Q: What chemical problem does this site on the virion structural protein pose for a binder?

A: It mixes exposed hydrophobic side chains with acidic residues and the edge of a strand. A binder has to cover the greasy patches while satisfying nearby charges and backbone groups. All structures and outcomes here come from computation, with nothing measured in a laboratory.

Q: The target sequence is: MTIPQTALDQWLVDKGIRSAYEVNSGDCENFAMDHQEYIPGSEIIGTDNMLGWDTDYPGHIWLFDGSKHYDSEALEGVVDYLDLPIFKRYINRSSTNDAGNVSL

The starting design, a 79-residue minibinder, is: SEEELKEVLEIIAEILRKLIIRRARKKGKIVKKIDAVIHKYKDFYAANLTVRYEDNSERRFVVIFRLSPEEIKERAKEV

The two are predicted to dock like this:
């Protein structure tokens, strides 16, 4: 599944937004809501600052279909949300090596 | 050490569990189940969360943060 480039292009014109990159400076939730129809069965997912501890927190909202994550800069989706361009720019890719984890 | 890291990850999990339950209660929702995987990467933590409510609705979200083990332990005392 993909979000059509033509849909993004028209949406950018309609909203007066210059680029897919600029969407993620305040319009990411609107993008997700308006393009959810292109990814049937997808849910809106996002980062949540429930811990409330820093201003560097990368707030973002995007679409997830159970396999891939989609936003204005990843119309064909990525398997790992840390590969979304907004997170790659915030979080140096080399720092994504998993040092350990726990499941609940 | 691996044991120390696991201890810190479990502390984070408990903090998140308490906060999720509190937020749901404020919204008049009852949490039925929380599934979480909490990763430590080189410079940050990422928690992937799925919350199921009593009405069988589901919400999925991510928490990303940078804190030292000492800061995490201090936060646990406040939750």
């Amino acid at each position: 599944m993909t979000i059509p480039q033509t849909a993004l292009d028209q949406w950018l014109v309609d909203k007066g937004i210059r680029s897919a990159y600029e969407v993620n400076s305040g319009d990411c939730e609107n993008f997700a809501m308006d393009h959810q129809e292109y990814i049937p069965g997808s849910e809106i997912i996002g980062t949540d600052n429930m811990l409330g501890w820093d201003t560097d927190y990368p707030g973002h909202i995007w679409l997830f279909d159970g396999s891939k994550h989609y936003d204005s800069e990843a119309l064909e989706g990525v398997v790992d949300y840390l590969d979304l361009p907004i997170f790659k720019r915030y979080i140096n890719r080399s720092s994504t090596n998993d040092a350990g984890n726990v499941s609940l | 050490s691996e044991e120390e890291l696991k201890e810190v990850l479990e502390i984070i999990a408990e903090i998140l569990r308490k906060l999720i339950i509190r937020r749901a209660r404020k919204k008049g929702k009852i949490v039925k189940k929380i599934d979480a995987v909490i990763h430590k990467y080189k410079d940050f933590y990422a928690a992937n969360l799925t919350v199921r409510y009593e009405d069988n609705s589901e919400r999925r979200f991510v928490v990303i943060f940078r804190l030292s083990p000492e800061e995490i332990k201090e936060r646990a005392k406040e939750v």

Each trial is compared with the baseline, the best design so far. What does V62H do in the binder's third strand?

A: It is predicted to be deleterious. Val62 pairs its backbone with the target's Gly46 and Asp48 and nestles against Thr47, Trp62 and Tyr81. Histidine still hydrogen-bonds to Gly46 and Asp48 but loses Thr47 and Trp62, and the binder's Arg23 loses its salt bridge to Asp48. A polar ring probably fits this pocket less well.

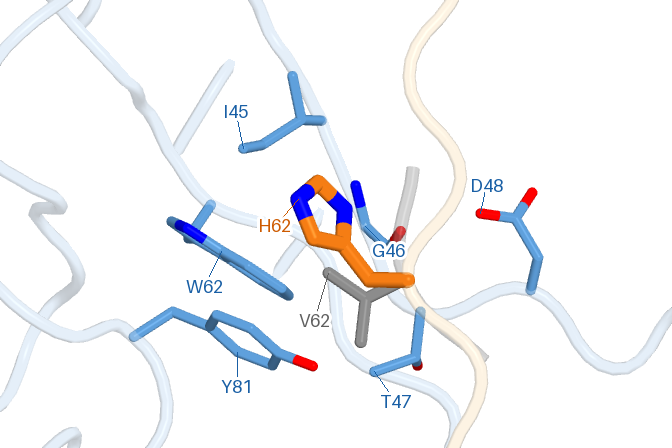
V62H near the target's Gly46, Asp48 and Tyr81, with the old side chain gray, the new one orange and target residues blue. Dashes in these pictures mark polar contacts in a single prediction; a bond that most other predictions lack is treated as absent in the text.

Q: What about D43R, in a binder loop?

A: This mutation is predicted to be strongly deleterious. Asp43 only grazes the target's Ser95, and with arginine the binder can no longer be placed reliably. So faint a contact does not explain the result, though the charge reversal may disturb the loop.

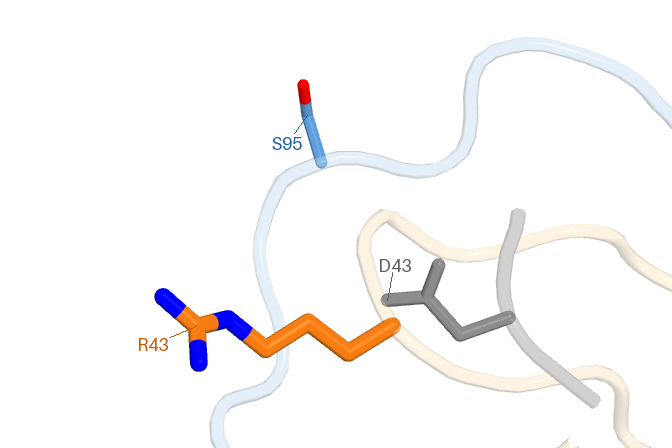
D43R beside the target's Ser95.

Q: And A46L, in the second strand?

A: The prediction is strongly deleterious. Ala46 just brushes the target's Tyr81, and leucine leaves the binding geometry uncertain. There may be room for only a small side chain.

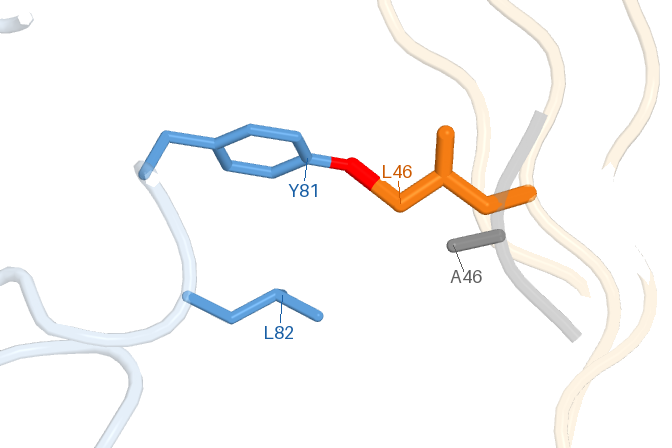
A46L beside the target's Tyr81 and Leu82.

Q: How does L67M fare, in the loop after the third strand?

A: It is predicted to be deleterious. Both side chains lie against the target's Trp53, but the binder's Arg66 loses its hydrogen bond to Tyr90. Flexible methionine may hold this segment less firmly.

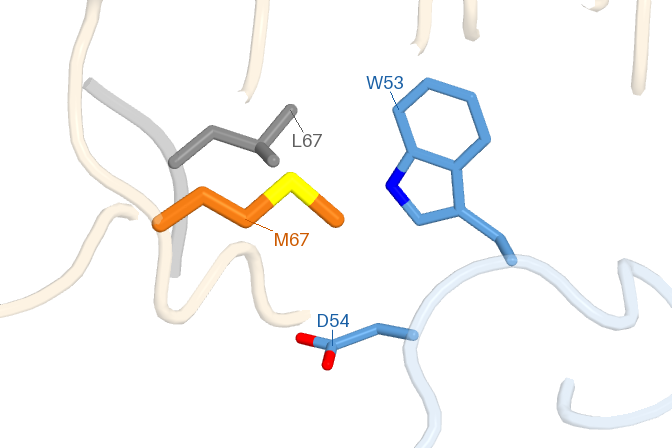
L67M beside the target's Trp53 and Asp54.

Q: What follows from K42Q, in the loop between the first two strands?

A: The change is predicted to be beneficial, and it enters the baseline. Lys42 rests against the target's Ser95, whereas glutamine hydrogen-bonds to Ser94. A neutral amide may suit this polar spot better, even though the binder's Ala36 loses contact with the target's Leu104.

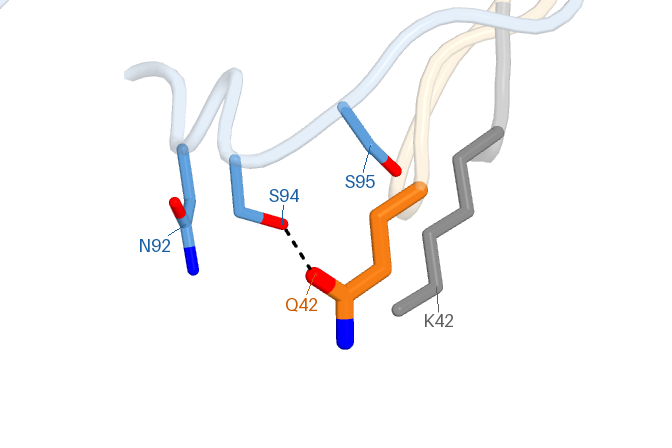
K42Q near the target's Ser94 and Ser95.

Q: What does F65W do in the third strand?

A: A strongly deleterious effect is predicted. Phe65 touches both Leu51 and Trp53 of the target, while tryptophan retains only Leu51. The larger ring is probably a poor fit for this hydrophobic loop.

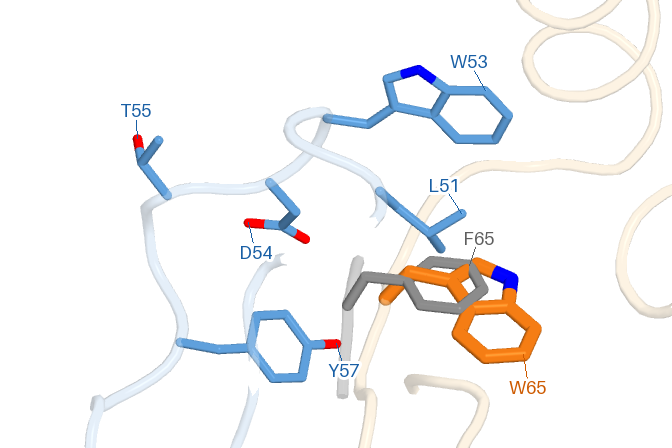
F65W near the target's Leu51 and Trp53.

Q: And H39R, in the first strand?

A: It is predicted to be beneficial and is carried forward alongside K42Q. In the baseline, His39 only skims the target's Asn97, Asp98 and Ala99, and arginine only skims Asp98. These contacts leave the gain unexplained, although a positive charge may suit the acidic surroundings.

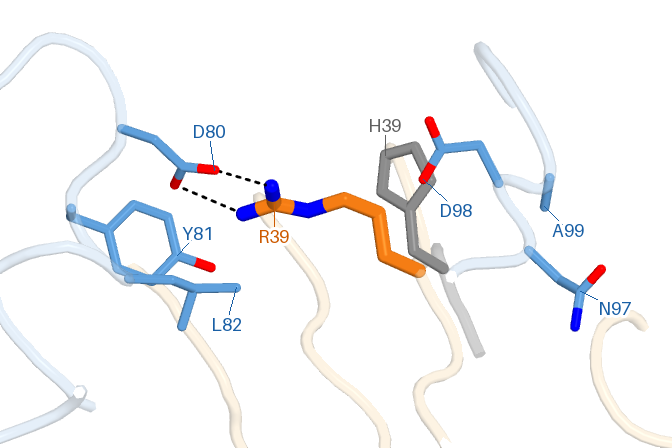
H39R near the target's Asp80, Asn97, Asp98 and Ala99.

Q: What happens with I64V, in the third strand?

A: That substitution is predicted to be strongly deleterious. Ile64 presses against the target's Tyr57 and Phe87, and its backbone hydrogen-bonds to Tyr57. Valine, one carbon smaller, makes only glancing contacts, and the binder's Tyr41 loses touch with the target's Arg93. This aromatic pocket appears to need isoleucine's extra reach.

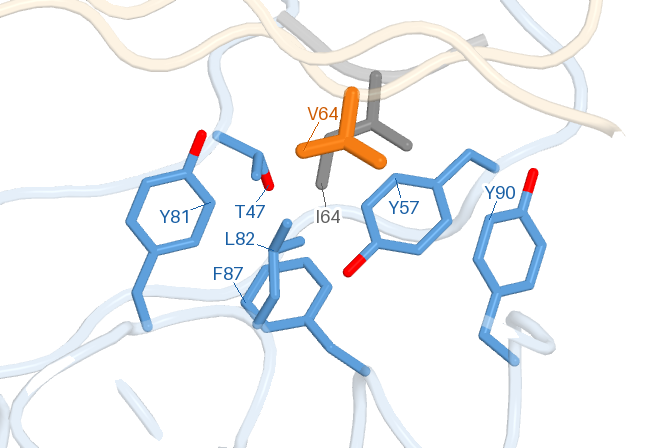
I64V among the target's Tyr57, Tyr81, Phe87 and Tyr90.

Q: How about R60F, in the same strand?

A: It comes out as deleterious in the prediction. Arg60 forms a salt bridge with the target's Glu43 and also lies along Ile45 and Phe64. Phenylalanine still touches Glu43 and Ile45 but gives up the charge pair and Phe64. Arginine probably works because its charged tip and hydrocarbon stem serve both kinds of neighbor.

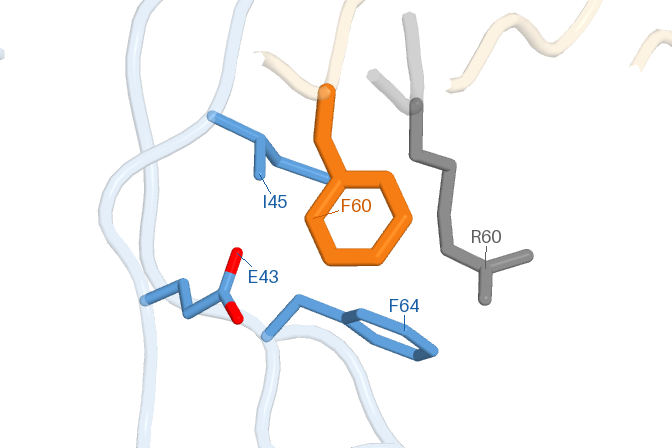
R60F beside the target's Glu43, Ile45 and Phe64.

Q: And R66F, further along that strand?

A: It is predicted to be neutral, so the baseline stays. Arg66 makes a salt bridge with the target's Asp56 and a hydrogen bond to the backbone of Tyr90. Phenylalanine merely leans on Asp56, which suggests that those polar interactions add little overall.

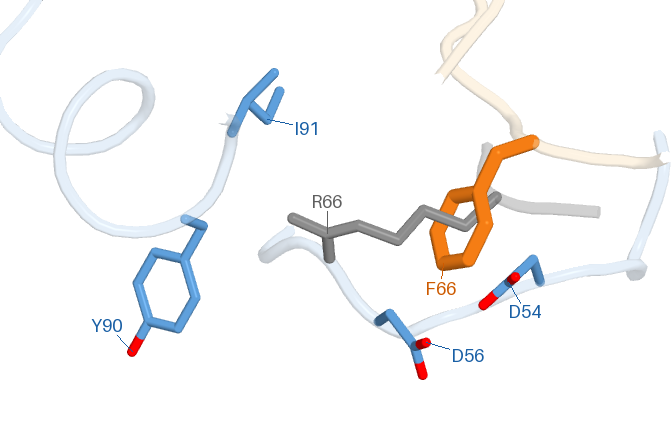
R66F near the target's Asp56 and Tyr90.

Q: What does F44V do in the second strand?

A: A beneficial effect is predicted, and the mutation joins the baseline. Phe44 contacts the target's Leu82 and Ile91, while valine contacts Tyr90 and Ile91. The binder's Ala46 now reaches Leu82, and Ile64 gains the target's Pro58 and Tyr90. Some peripheral contacts disappear, but removing the ring may let the sheet settle closer to the target's helices.

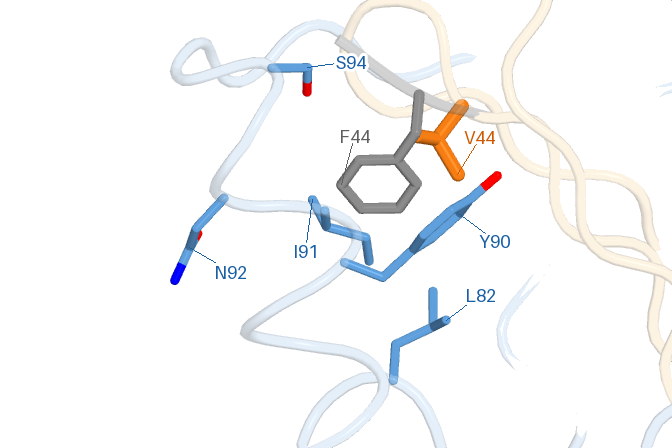
F44V near the target's Leu82, Tyr90 and Ile91.

Q: What about R75K, in the second helix?

A: The swap is predicted to be neutral and is not kept. Either residue lies against the target's Trp53, so a long, positively charged side chain seems sufficient.

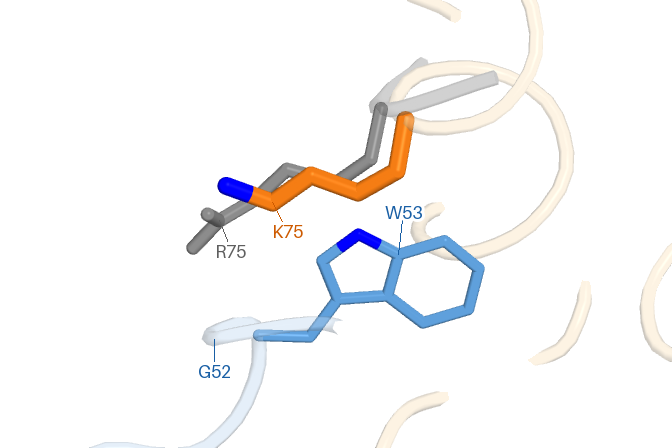
R75K beside the target's Trp53.

Q: How does L16Y fare, in the first helix?

A: The model predicts it to be deleterious. Leu16 covers the target's Met50 and Leu51, and tyrosine trades Leu51 for Trp53. The binder's Val63 and Phe65 also lose Leu51, and Ile72 loses Trp53. The bulky ring probably disrupts the cluster that grips this loop.

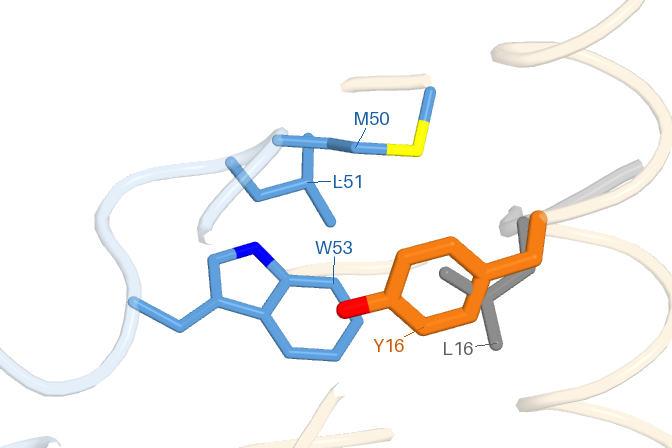
L16Y near the target's Met50, Leu51 and Trp53.

Q: And R66Y, in the third strand?

A: It is predicted to be deleterious. In the current baseline, Arg66 hydrogen-bonds with the target's Asp54 and Tyr90, despite sitting near the like-charged Arg93. Tyrosine contacts Tyr57 instead, while the binder's Val44 and Ile64 both lose Tyr90. Since phenylalanine is neutral in its trial, a ring alone is unlikely to be the cause. The hydroxyl, or the different baseline with Val44, may matter.

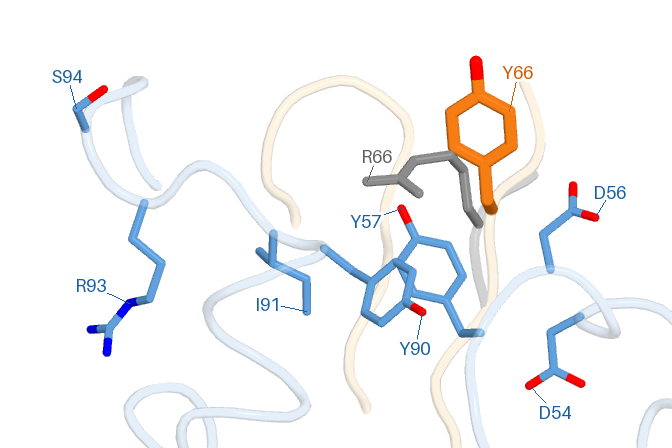
R66Y near the target's Asp54, Tyr57, Tyr90 and Arg93.

Q: What does I20S do in the first helix?

A: The predicted effect is neutral, leaving the baseline unchanged. Ile20 rests on the target's Met50, which serine hardly reaches, and the binder's Leu16 and Val63 lose that contact too. This part of the Met50 covering appears dispensable.

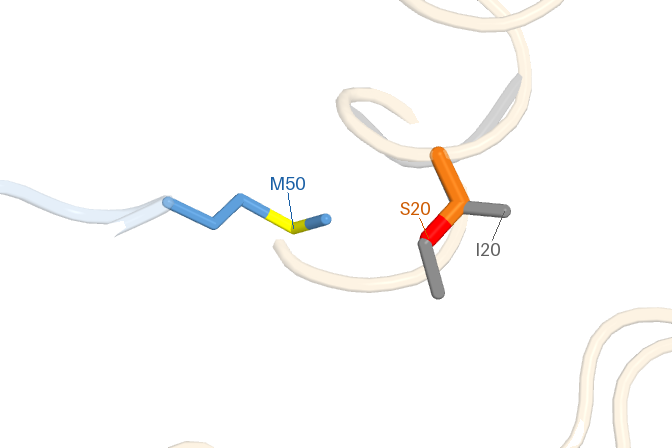
I20S beside the target's Met50.

Q: And L16P, in the same helix?

A: It is predicted to be strongly deleterious. Leucine's contacts with the target's Met50 and Leu51 become marginal, and the binder's Arg60 loses the target's Phe64. New hydrogen bonds elsewhere do not compensate. Proline probably distorts the helix, and, like tyrosine, fails to reproduce leucine's fit against Leu51.

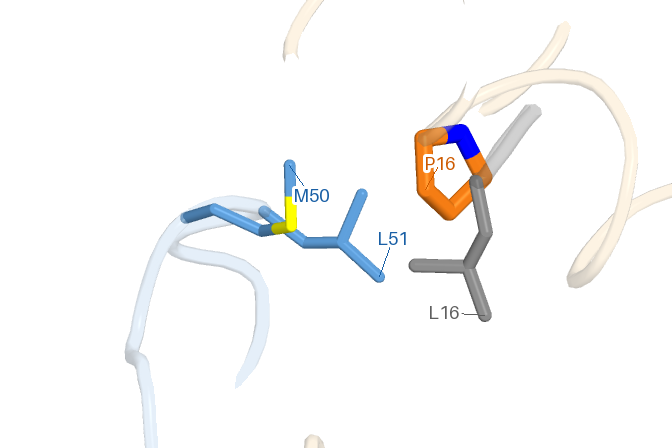
L16P near the target's Met50 and Leu51.

Q: Which design is best overall?

A: The one carrying H39R+K42Q+F44V, which is predicted to be far better than the start, with a confidently modelled interface. In that complex, the binder's Arg39 forms a salt bridge with the target's Asp80 and touches Leu82.

Its sequence is: SEEELKEVLEIIAEILRKLIIRRARKKGKIVKKIDAVIRKYQDVYAANLTVRYEDNSERRFVVIFRLSPEEIKERAKEV

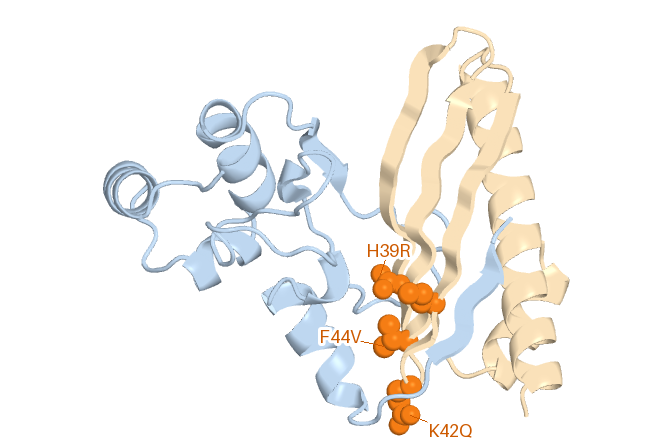
The final complex, with the target pale blue, the binder pale orange and the side chains changed by H39R+K42Q+F44V as orange spheres.

Q: What does this target want from a binder?

A: The predictions favor a strand that pairs with the target's Gly46 and Asp48, carrying closely fitted hydrophobic side chains. On the binder, that means valine at 62, isoleucine at 64 for the aromatic pocket, and phenylalanine at 65, which joins Leu16 and Leu67 around the target's Leu51 and Trp53. Facing the target's helices, small residues are favored: valine at binder position 44 and alanine at 46.

At the rim, the predictions favor binder arginines at 60 and 39, opposite the target's Glu43 and Asp80, and glutamine at 42. Binder positions 20 and 75 tolerate serine and lysine, respectively. They disfavor extra bulk at binder positions 16, 46, 62 and 65, a shorter side chain at 64, arginine at 43, tyrosine at 66, methionine at 67 and proline at 16.